An arginine on a helix, met by both the backbone and a side chain of the binder's CDR3 loop, stood out in this arginine-rich site. The target was a DUF433 domain-containing protein, and the binder was a nanobody (VHH). All structures and binding outcomes here were predicted by computer, not measured.

Target sequence: MAIQTSGVAETLLDEPHVEGRRISVLQLRDRVEEIGDTPPATAADYDLDLAAVYQALAYHHTHPEKMAAVREARQTQTDARREEIDANRPDGVTPP

Starting nanobody: EVQLVESGGGLVQPGGSLRLSCAASGFTLNDDYAIGWVRRAPGKGEELVARIGLDFGTTYYADSVKGRFTISADISKNTAYLQMNSLRVEDTAVYYCARGDAGGYLPSEYDIWGQGTLVTVSS

A model of the two together, with the target as the first chain:
């Protein structure tokens, strides 16, 4: 049985996002669950209803395979880009 | 040759202030990006200290620095800044600026990193 999560779409980004906004589910989830900011503070900063933040979090937790694929795709792109940049980087700091 | 170059670090007494700069070259800061400041102290992992999303102007600050640090960006100068006030000994670290996608928060998602600038807070 498919679970519908209102307030989330894939029409403005190539990944799940808040309906009508270019604010991804993953960025909201990371802000709350990885960085540790509160949902009300997150909602205020993005000018979102608190419900929209909770809907994004709910989507993430109810679509674990979809969200894992999004994370992997982002990481692959970042890794490839970092390798190109490092090959041309001037003397200095090695990225963490 | 895409790079970020930090400056403004140094030795300062507790309670003092510093302003770090993060100058971009080889690309233009715009609403596709976010700039984050990440610090590493000896024996500690990475800490995202502050982040500004250039798409919506959203800001994030770690609890350890809220009310004391302010992140900003001046697109016309292609530069981001971290104003650090009321500095404490525990703020001592190497501070890196980094670029990521405007939708990314985690240090693993930043693709351009600066060389780091050392901030030492000591009496």
């Amino acid at each position: 049985m498919a679970i519908q999560t209102s307030g989330v779409a894939e029409t403005l980004l190539d990944e799940p996002h808040v309906e009508g906004r270019r604010i991804s589910v993953l960025q909201l989830r990371d802000r709350v669950e990885e960085i540790g900011d509160t949902p009300p503070a997150t909602a205020a900063d993005y000018d979102l209803d608190l419900a929209a933040v909770y809907q994004a979090l709910a989507y993430h937790h109810t679509h674990p395979e979809k969200m894992a694929a999004v994370r992997e795709a982002r990481q692959t792109q970042t890794d490839a880009r970092r390798e190109e940049i490092d090959a041309n980087r001037p003397d200095g700091v090695t990225p963490p | 040759e895409v790079q970020l170059v930090e400056s403004g670090g140094g030795l300062v007494q507790p309670g003092g202030s510093l302003r770090l700069s993060c100058a971009a070259s080889g690309f233009t800061l715009n609403d596709d990006y976010a700039i984050g400041w990440v610090r590493r102290a000896p024996g500690k992992g990475e800490e995202l200290v502050a982040r500004i999303g250039l798409d919506f102007g959203t800001t994030y600050y770690a609890d350890s620095v809220k009310g004391r640090f302010t992140i900003s960006a001046d697109i016309s100068k292609n530069t981001a800044y971290l104003q650090m006030n009321s500095l404490r000994v525990e703020d001592t670290a190497v501070y890196y600026c980094a670029r990521g996608d405007a939708g990314g928060y985690l240090p693993s998602e930043y693709d351009i990193w600066g060389q780091g600038t050392l901030v030492t807070v000591s009496s």

Numbering is sequential along each chain and follows no antibody scheme. Each candidate was made from the running best, initially the starting nanobody, and compared with it.

## Candidate 1: G103P

Gly103 in CDR3 made a backbone hydrogen bond to target Arg74. With proline there, predicted binding was unchanged, and the edit was not kept. Pro103 lay against target Gln27 and gave up the hydrogen bond, possibly an even trade.

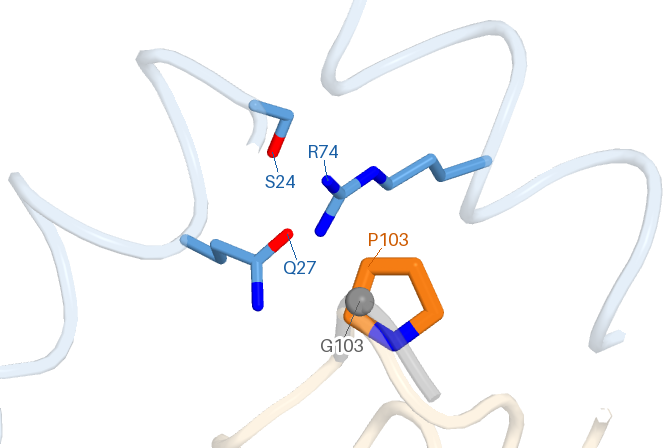
G103P near target Ser24, Gln27 and Arg74, with the old residue in gray, the new in orange and the target's residues in blue. Throughout, dashed lines are the polar contacts of just the one model drawn; only those that persist from model to model count as bonds in the text.

## Candidate 2: S108W

The backbone of CDR3 Ser108 hydrogen-bonded to target Gln75. The tryptophan candidate ranked about the same, so serine stayed. Trp108 bonded to target Arg82 instead, again through its backbone, suggesting that the ring added little. Binder Glu109 lost its salt bridge to target Arg71.

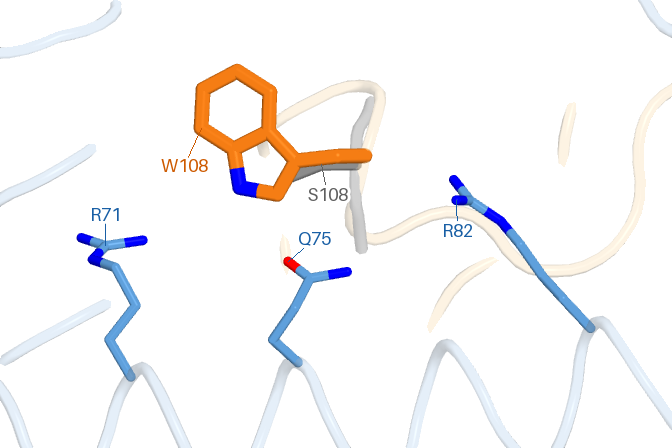
S108W with target Arg71, Gln75 and Arg82.

## Candidate 3: G104R

Gly104 in CDR3 only grazed target Arg74. Arginine improved predicted binding, and this candidate became the running best. Arg104 rested against target Arg74 and hydrogen-bonded to its backbone, as well as to Gln77 and Thr78. Filling this space apparently outweighed both the closeness of two positive charges and the loss of a backbone bond from binder Thr59 to target Asp45.

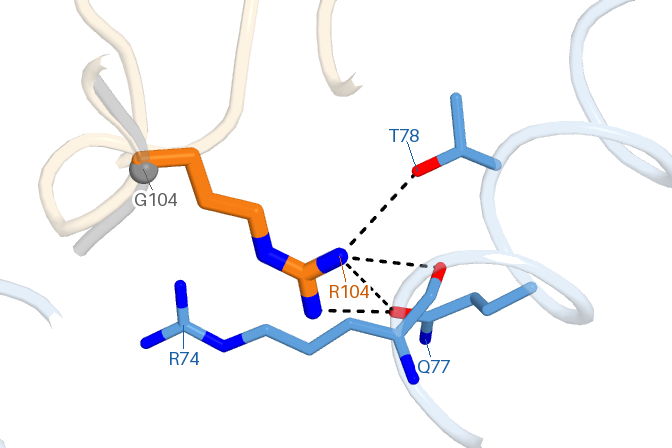
G104R beside target Arg74, Gln77 and Thr78.

## Candidate 4: D111G

Asp111, late in CDR3, formed a salt bridge with target Arg81 and packed against it and Ile85. The glycine candidate ranked worse and was dropped. It gave no reliable model of the complex, but removing the side chain presumably cost both the charge pair and the packing.

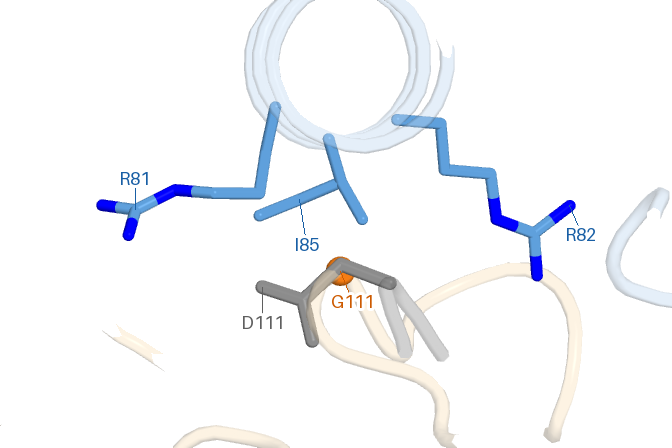
D111G with target Arg81, Arg82 and Ile85.

## Candidate 5: D101F

In the running best, CDR3 Asp101 also formed a salt bridge with target Arg81. Phenylalanine reduced predicted binding and was not retained. Its ring lay against Arg81, while binder Pro107 lost a backbone bond to target Arg82. Aromatic contact seemed a poor substitute for an opposite charge here.

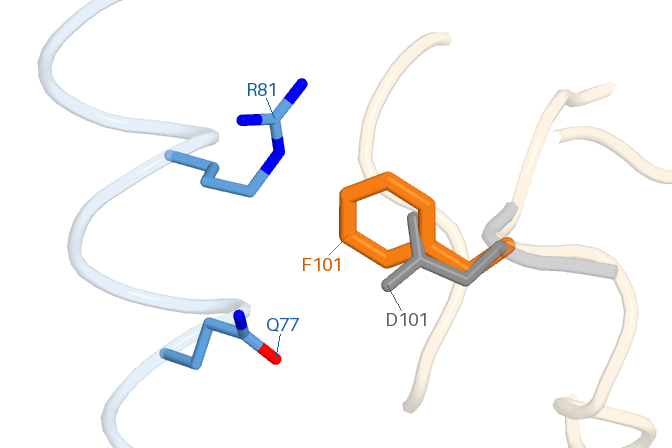
D101F near target Gln77 and Arg81.

## Candidate 6: T58S and E109R

Thr58 in CDR2 touched target Asp45 and Tyr46, and Glu109 in CDR3 formed salt bridges with target Arg71 and Arg74, close to Asp30. Together the edits ranked far worse and were discarded. No dependable pose emerged. A positive charge facing two arginines was a likely cause, although this pair could not separate it from the loss of threonine's methyl group.

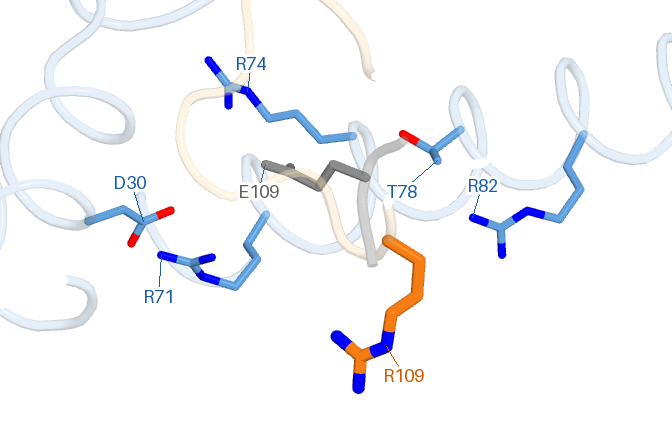
E109R among target Asp30, Arg71, Arg74, Thr78 and Arg82.

## Candidate 7: A102Y and R104Y

In CDR3, Ala102 brushed target Gln27, while Arg104 engaged target Arg74, Gln77 and Thr78. Two tyrosines left predicted binding unchanged, and neither was carried forward. Tyr102 packed against target Arg22 and bonded to its backbone. Tyr104 still lay against Arg74 but made no hydrogen bonds, and binder Phe56 lost contact with target Ile23 and Tyr46. Gains and losses may have cancelled.

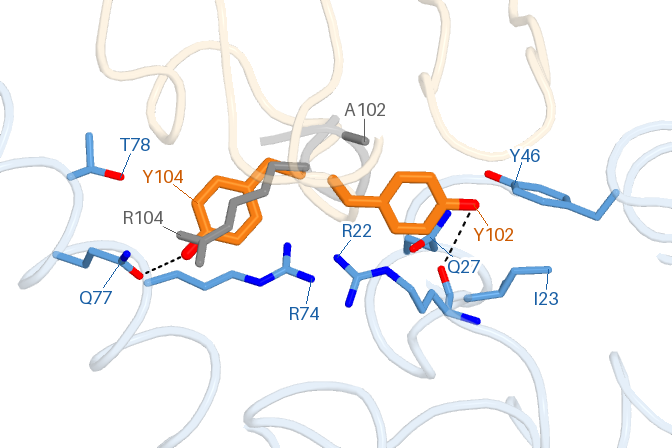
A102Y and R104Y with target Arg22, Ile23, Gln27, Tyr46, Arg74, Gln77 and Thr78.

## Candidate 8: L106Y

Leu106 in CDR3 nestled against Asp30 and Glu34 on a target helix. Predicted binding was greatly reduced with tyrosine, so leucine remained. The nanobody could not be placed with confidence. The longer, rigid ring may not have fitted a space suited to a branched aliphatic side chain.

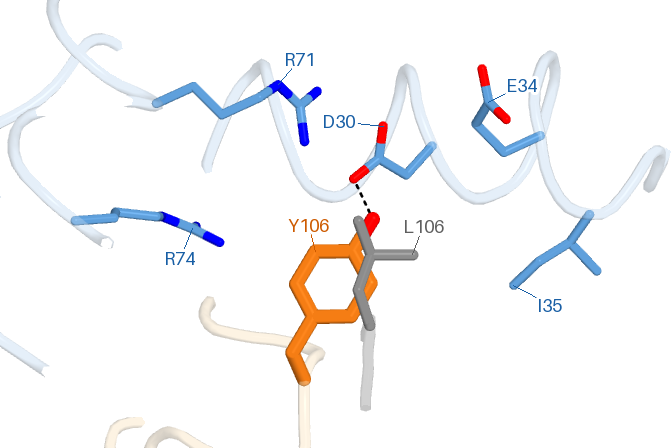
L106Y near target Asp30, Glu34, Ile35, Arg71 and Arg74.

## Candidate 9: Y110F

CDR3 Tyr110 reached target Arg82 through a backbone hydrogen bond. Removing its hydroxyl left the ranking about level, and the running best stood. Phe110 made the same bond, which suggested that the hydroxyl mattered little.

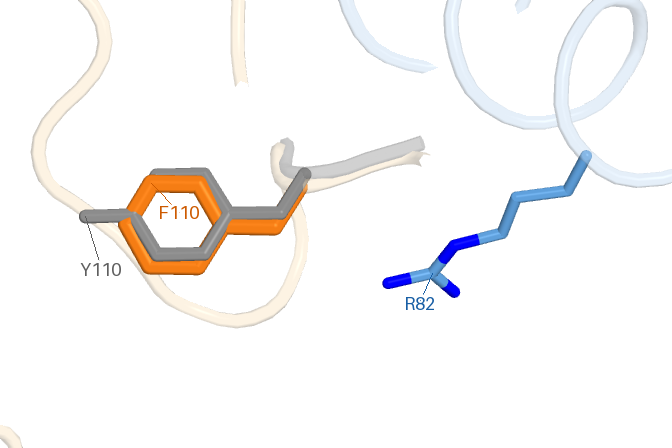
Y110F beside target Arg82.

## Candidate 10: G103R

Binder Gly103 now made only faint contact with target Ser24, Gln27 and Arg74. The arginine candidate ranked worse and was set aside. Arg103 packed against target Leu13, Ser24 and Gln27 and made a backbone bond to Arg74, but it also approached target Arg22. Repulsion there may have cost more than the added contacts returned.

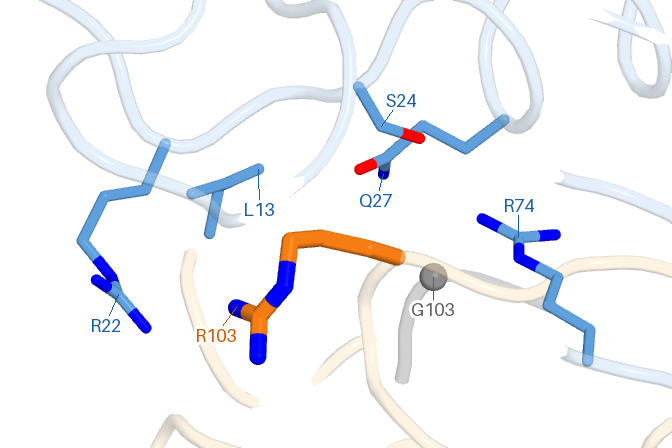
G103R among target Leu13, Arg22, Ser24, Gln27 and Arg74.

## Candidate 11: Y105F

Tyr105 in CDR3 lay against target Gln27, Arg31 and Ile35 and hydrogen-bonded to Arg31 and Tyr46. Phenylalanine greatly improved predicted binding, giving a new running best. Phe105 kept the packing against Arg31 and Ile35 without either hydrogen bond. Binder Leu106 gained contact with target Ile35, and binder Thr59 regained its backbone bond to target Asp45. A hydroxyl must shed water to enter an interface, and this one's bonds may not have repaid that cost.

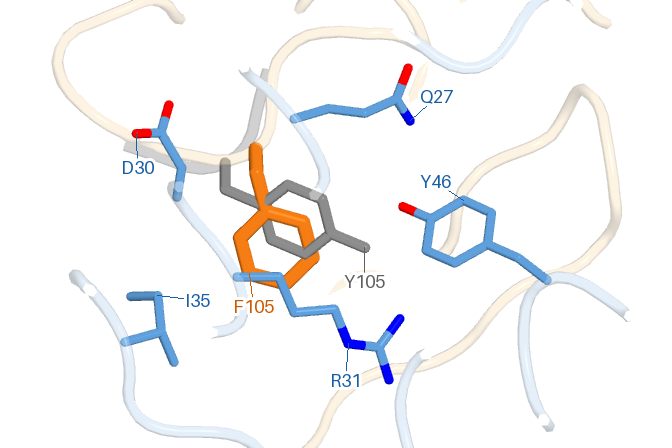
Y105F with target Gln27, Asp30, Arg31, Ile35 and Tyr46.

## Candidate 12: L106K

Binder Leu106 now touched target Asp30, Glu34 and Ile35. With lysine, the candidate ranked far worse and was rejected. No trustworthy pose was obtained. Despite the two acids nearby, this spot seemed to favor compact nonpolar packing over a complementary charge, in keeping with the tyrosine result.

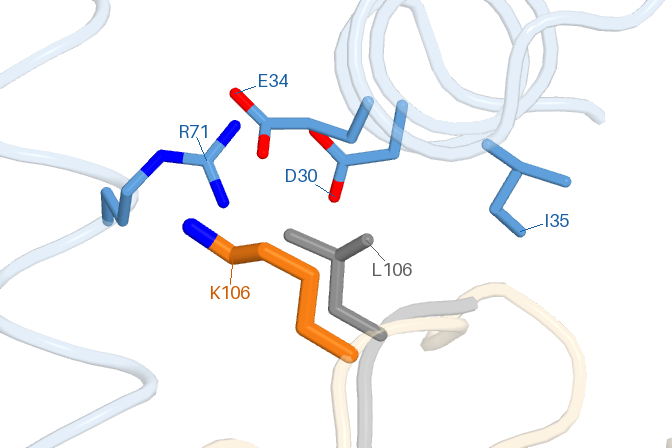
L106K near target Asp30, Glu34, Ile35 and Arg71.

## Candidate 13: F105W

Binder Phe105 rested on target Arg31 and Ile35. Enlarging it to tryptophan reduced predicted binding, so phenylalanine was kept. Trp105 added contact with target Gln27 and a hydrogen bond to Tyr46, both seen with tyrosine. However, binder Thr59 and Gly103 lost their backbone bonds to the target. The larger ring probably disturbed the seating of both loops.

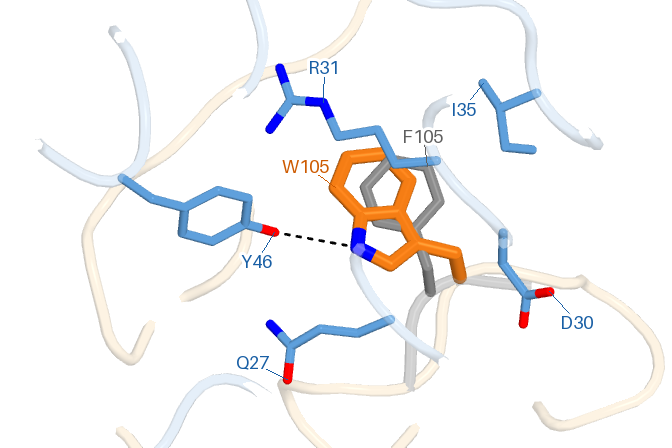
F105W with target Gln27, Asp30, Arg31, Ile35 and Tyr46.

## Candidate 14: E109I

Binder Glu109 paired with target Arg71 and Arg74 while lying near the like-charged Asp30. Isoleucine sharply reduced predicted binding and was discarded. The pose was too uncertain to read, but this single edit implied that the salt bridges outweighed any repulsion from Asp30.

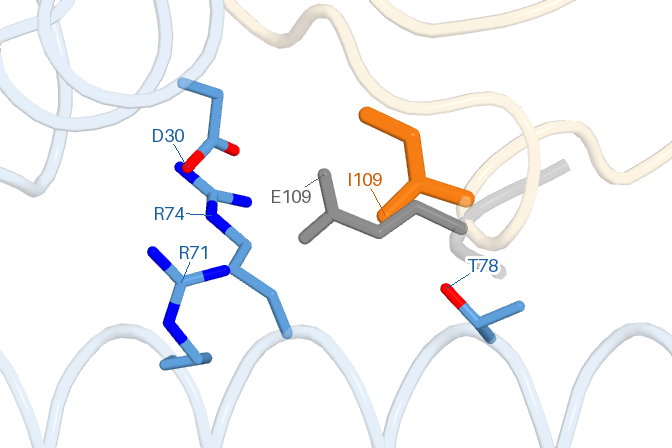
E109I among target Asp30, Arg71, Arg74 and Thr78.

## Candidate 15: D111M

Binder Asp111 held its salt bridge to target Arg81 and its contact with Ile85. The methionine candidate ranked far worse, and aspartate stayed. Met111 touched target Thr78 and Ile85 but no longer engaged Arg81. Taken with the glycine result, this pointed to a need for negative charge that bulk could not meet.

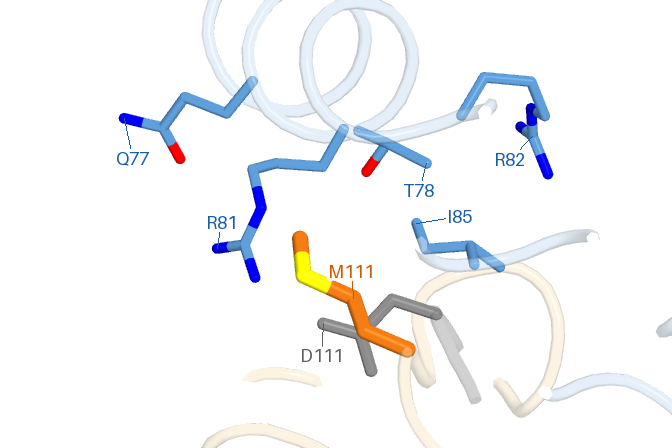
D111M with target Gln77, Thr78, Arg81, Arg82 and Ile85.

## Candidate 16: T58I

Thr58 in CDR2 sat against target Asp45 and Tyr46. Predicted binding was reduced with isoleucine, which was not kept. Ile58 touched the same residues, but binder Phe56 lost target Ile23, and binder Thr59 lost its backbone bond to Asp45. The bulkier nonpolar side chain may have shifted its neighbors.

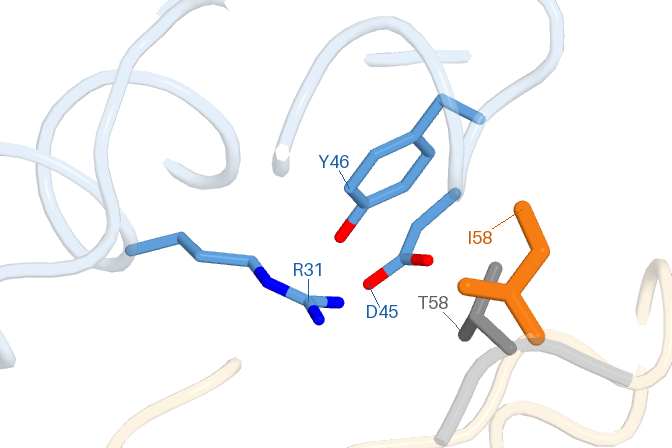
T58I near target Arg31, Asp45 and Tyr46.

## Candidate 17: T59H and G103D

Both binder residues made backbone hydrogen bonds, Thr59 to target Arg31 and Asp45, and Gly103 to target Arg74. The pair of edits ranked better, and both entered the running best. His59 and Asp103 preserved those bonds, although Asp103 lay near the like-charged target Glu15 and binder Arg104 lost its bond to the Arg74 backbone. These contacts did not explain the gain. An added acid might suit so basic a site, but neither edit was tested alone.

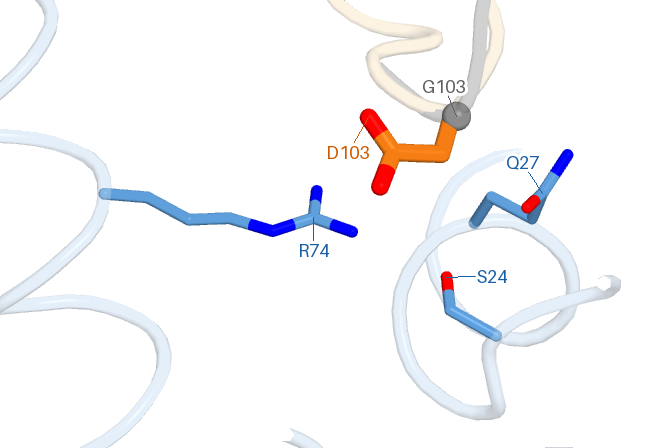
G103D with target Ser24, Gln27 and Arg74.

## Candidate 18: R104Y

Binder Arg104 lay against target Arg74 and hydrogen-bonded to Gln77 and Thr78. Predicted binding was unchanged with tyrosine, so arginine remained. Tyr104 retained the Arg74 packing and the Gln77 bond. The earlier gain over glycine therefore probably owed more to covering this surface than to positive charge.

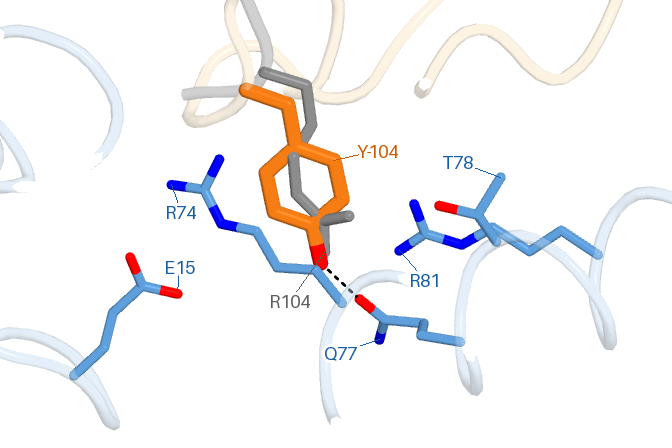
R104Y among target Glu15, Arg74, Gln77, Thr78 and Arg81.

## Candidate 19: S108T

Binder Ser108 now made a backbone bond to target Arg82. Threonine ranked about equally and was not adopted. Thr108 made the same bond, and as with tryptophan, the side chain appeared to matter little.

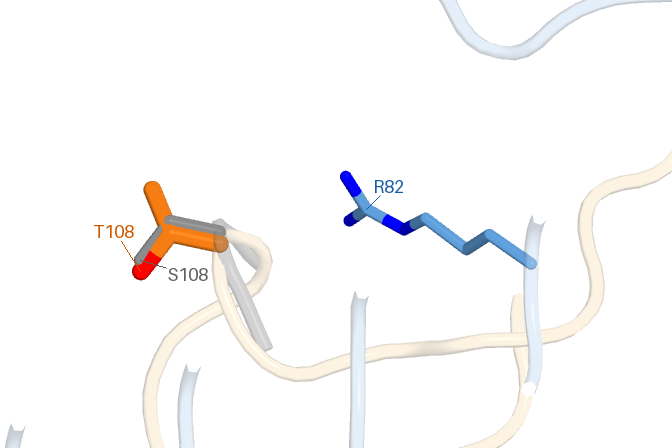
S108T beside target Arg82.

## The overall best

Candidate 17 was the overall best, carrying T59H, G103D, G104R and Y105F. It ranked far better than the start, and its interface was predicted with confidence.

Final nanobody: EVQLVESGGGLVQPGGSLRLSCAASGFTLNDDYAIGWVRRAPGKGEELVARIGLDFGTHYYADSVKGRFTISADISKNTAYLQMNSLRVEDTAVYYCARGDADRFLPSEYDIWGQGTLVTVSS

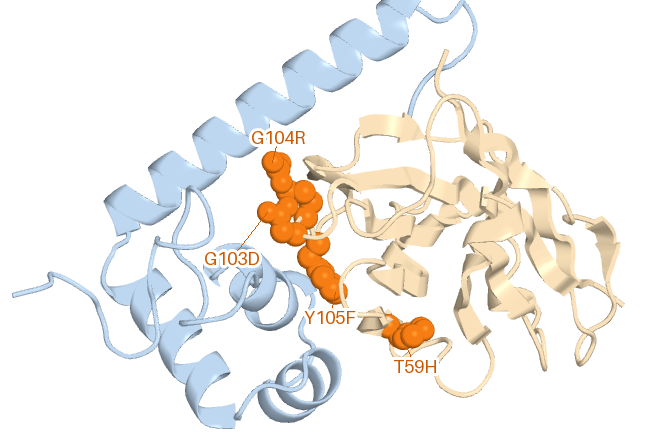
The whole final complex, with the target in pale blue, the binder in pale orange and the side chains that differ from the start as orange spheres.

## What this target wants from a binder

The predictions favored a CDR3 that met the target's arginines with acids: binder Glu109 against Arg71 and Arg74, and binder Asp111 against Arg81, with aspartate also preferred to phenylalanine at 101. They also favored closely sized nonpolar side chains, binder Phe105 and Leu106, on the target helix spanning Asp30 to Ile35. Binder position 104 did better with a side chain long enough to cover target Arg74, whether arginine or tyrosine.

In CDR2, threonine was preferred to isoleucine at 58, beside the backbone bonds from 59 to target Arg31 and Asp45. Binder His59 and Asp103 were supported only as a pair. Positions 108 and 110 bonded through their backbones and tolerated the edits tried.

The predictions argued against removing the CDR3 acids, placing arginine at 103, using a larger or hydrogen-bonding ring at 105, or putting tyrosine or lysine at 106. Extra contacts alone did not reliably improve predicted binding, particularly when they disturbed existing ones.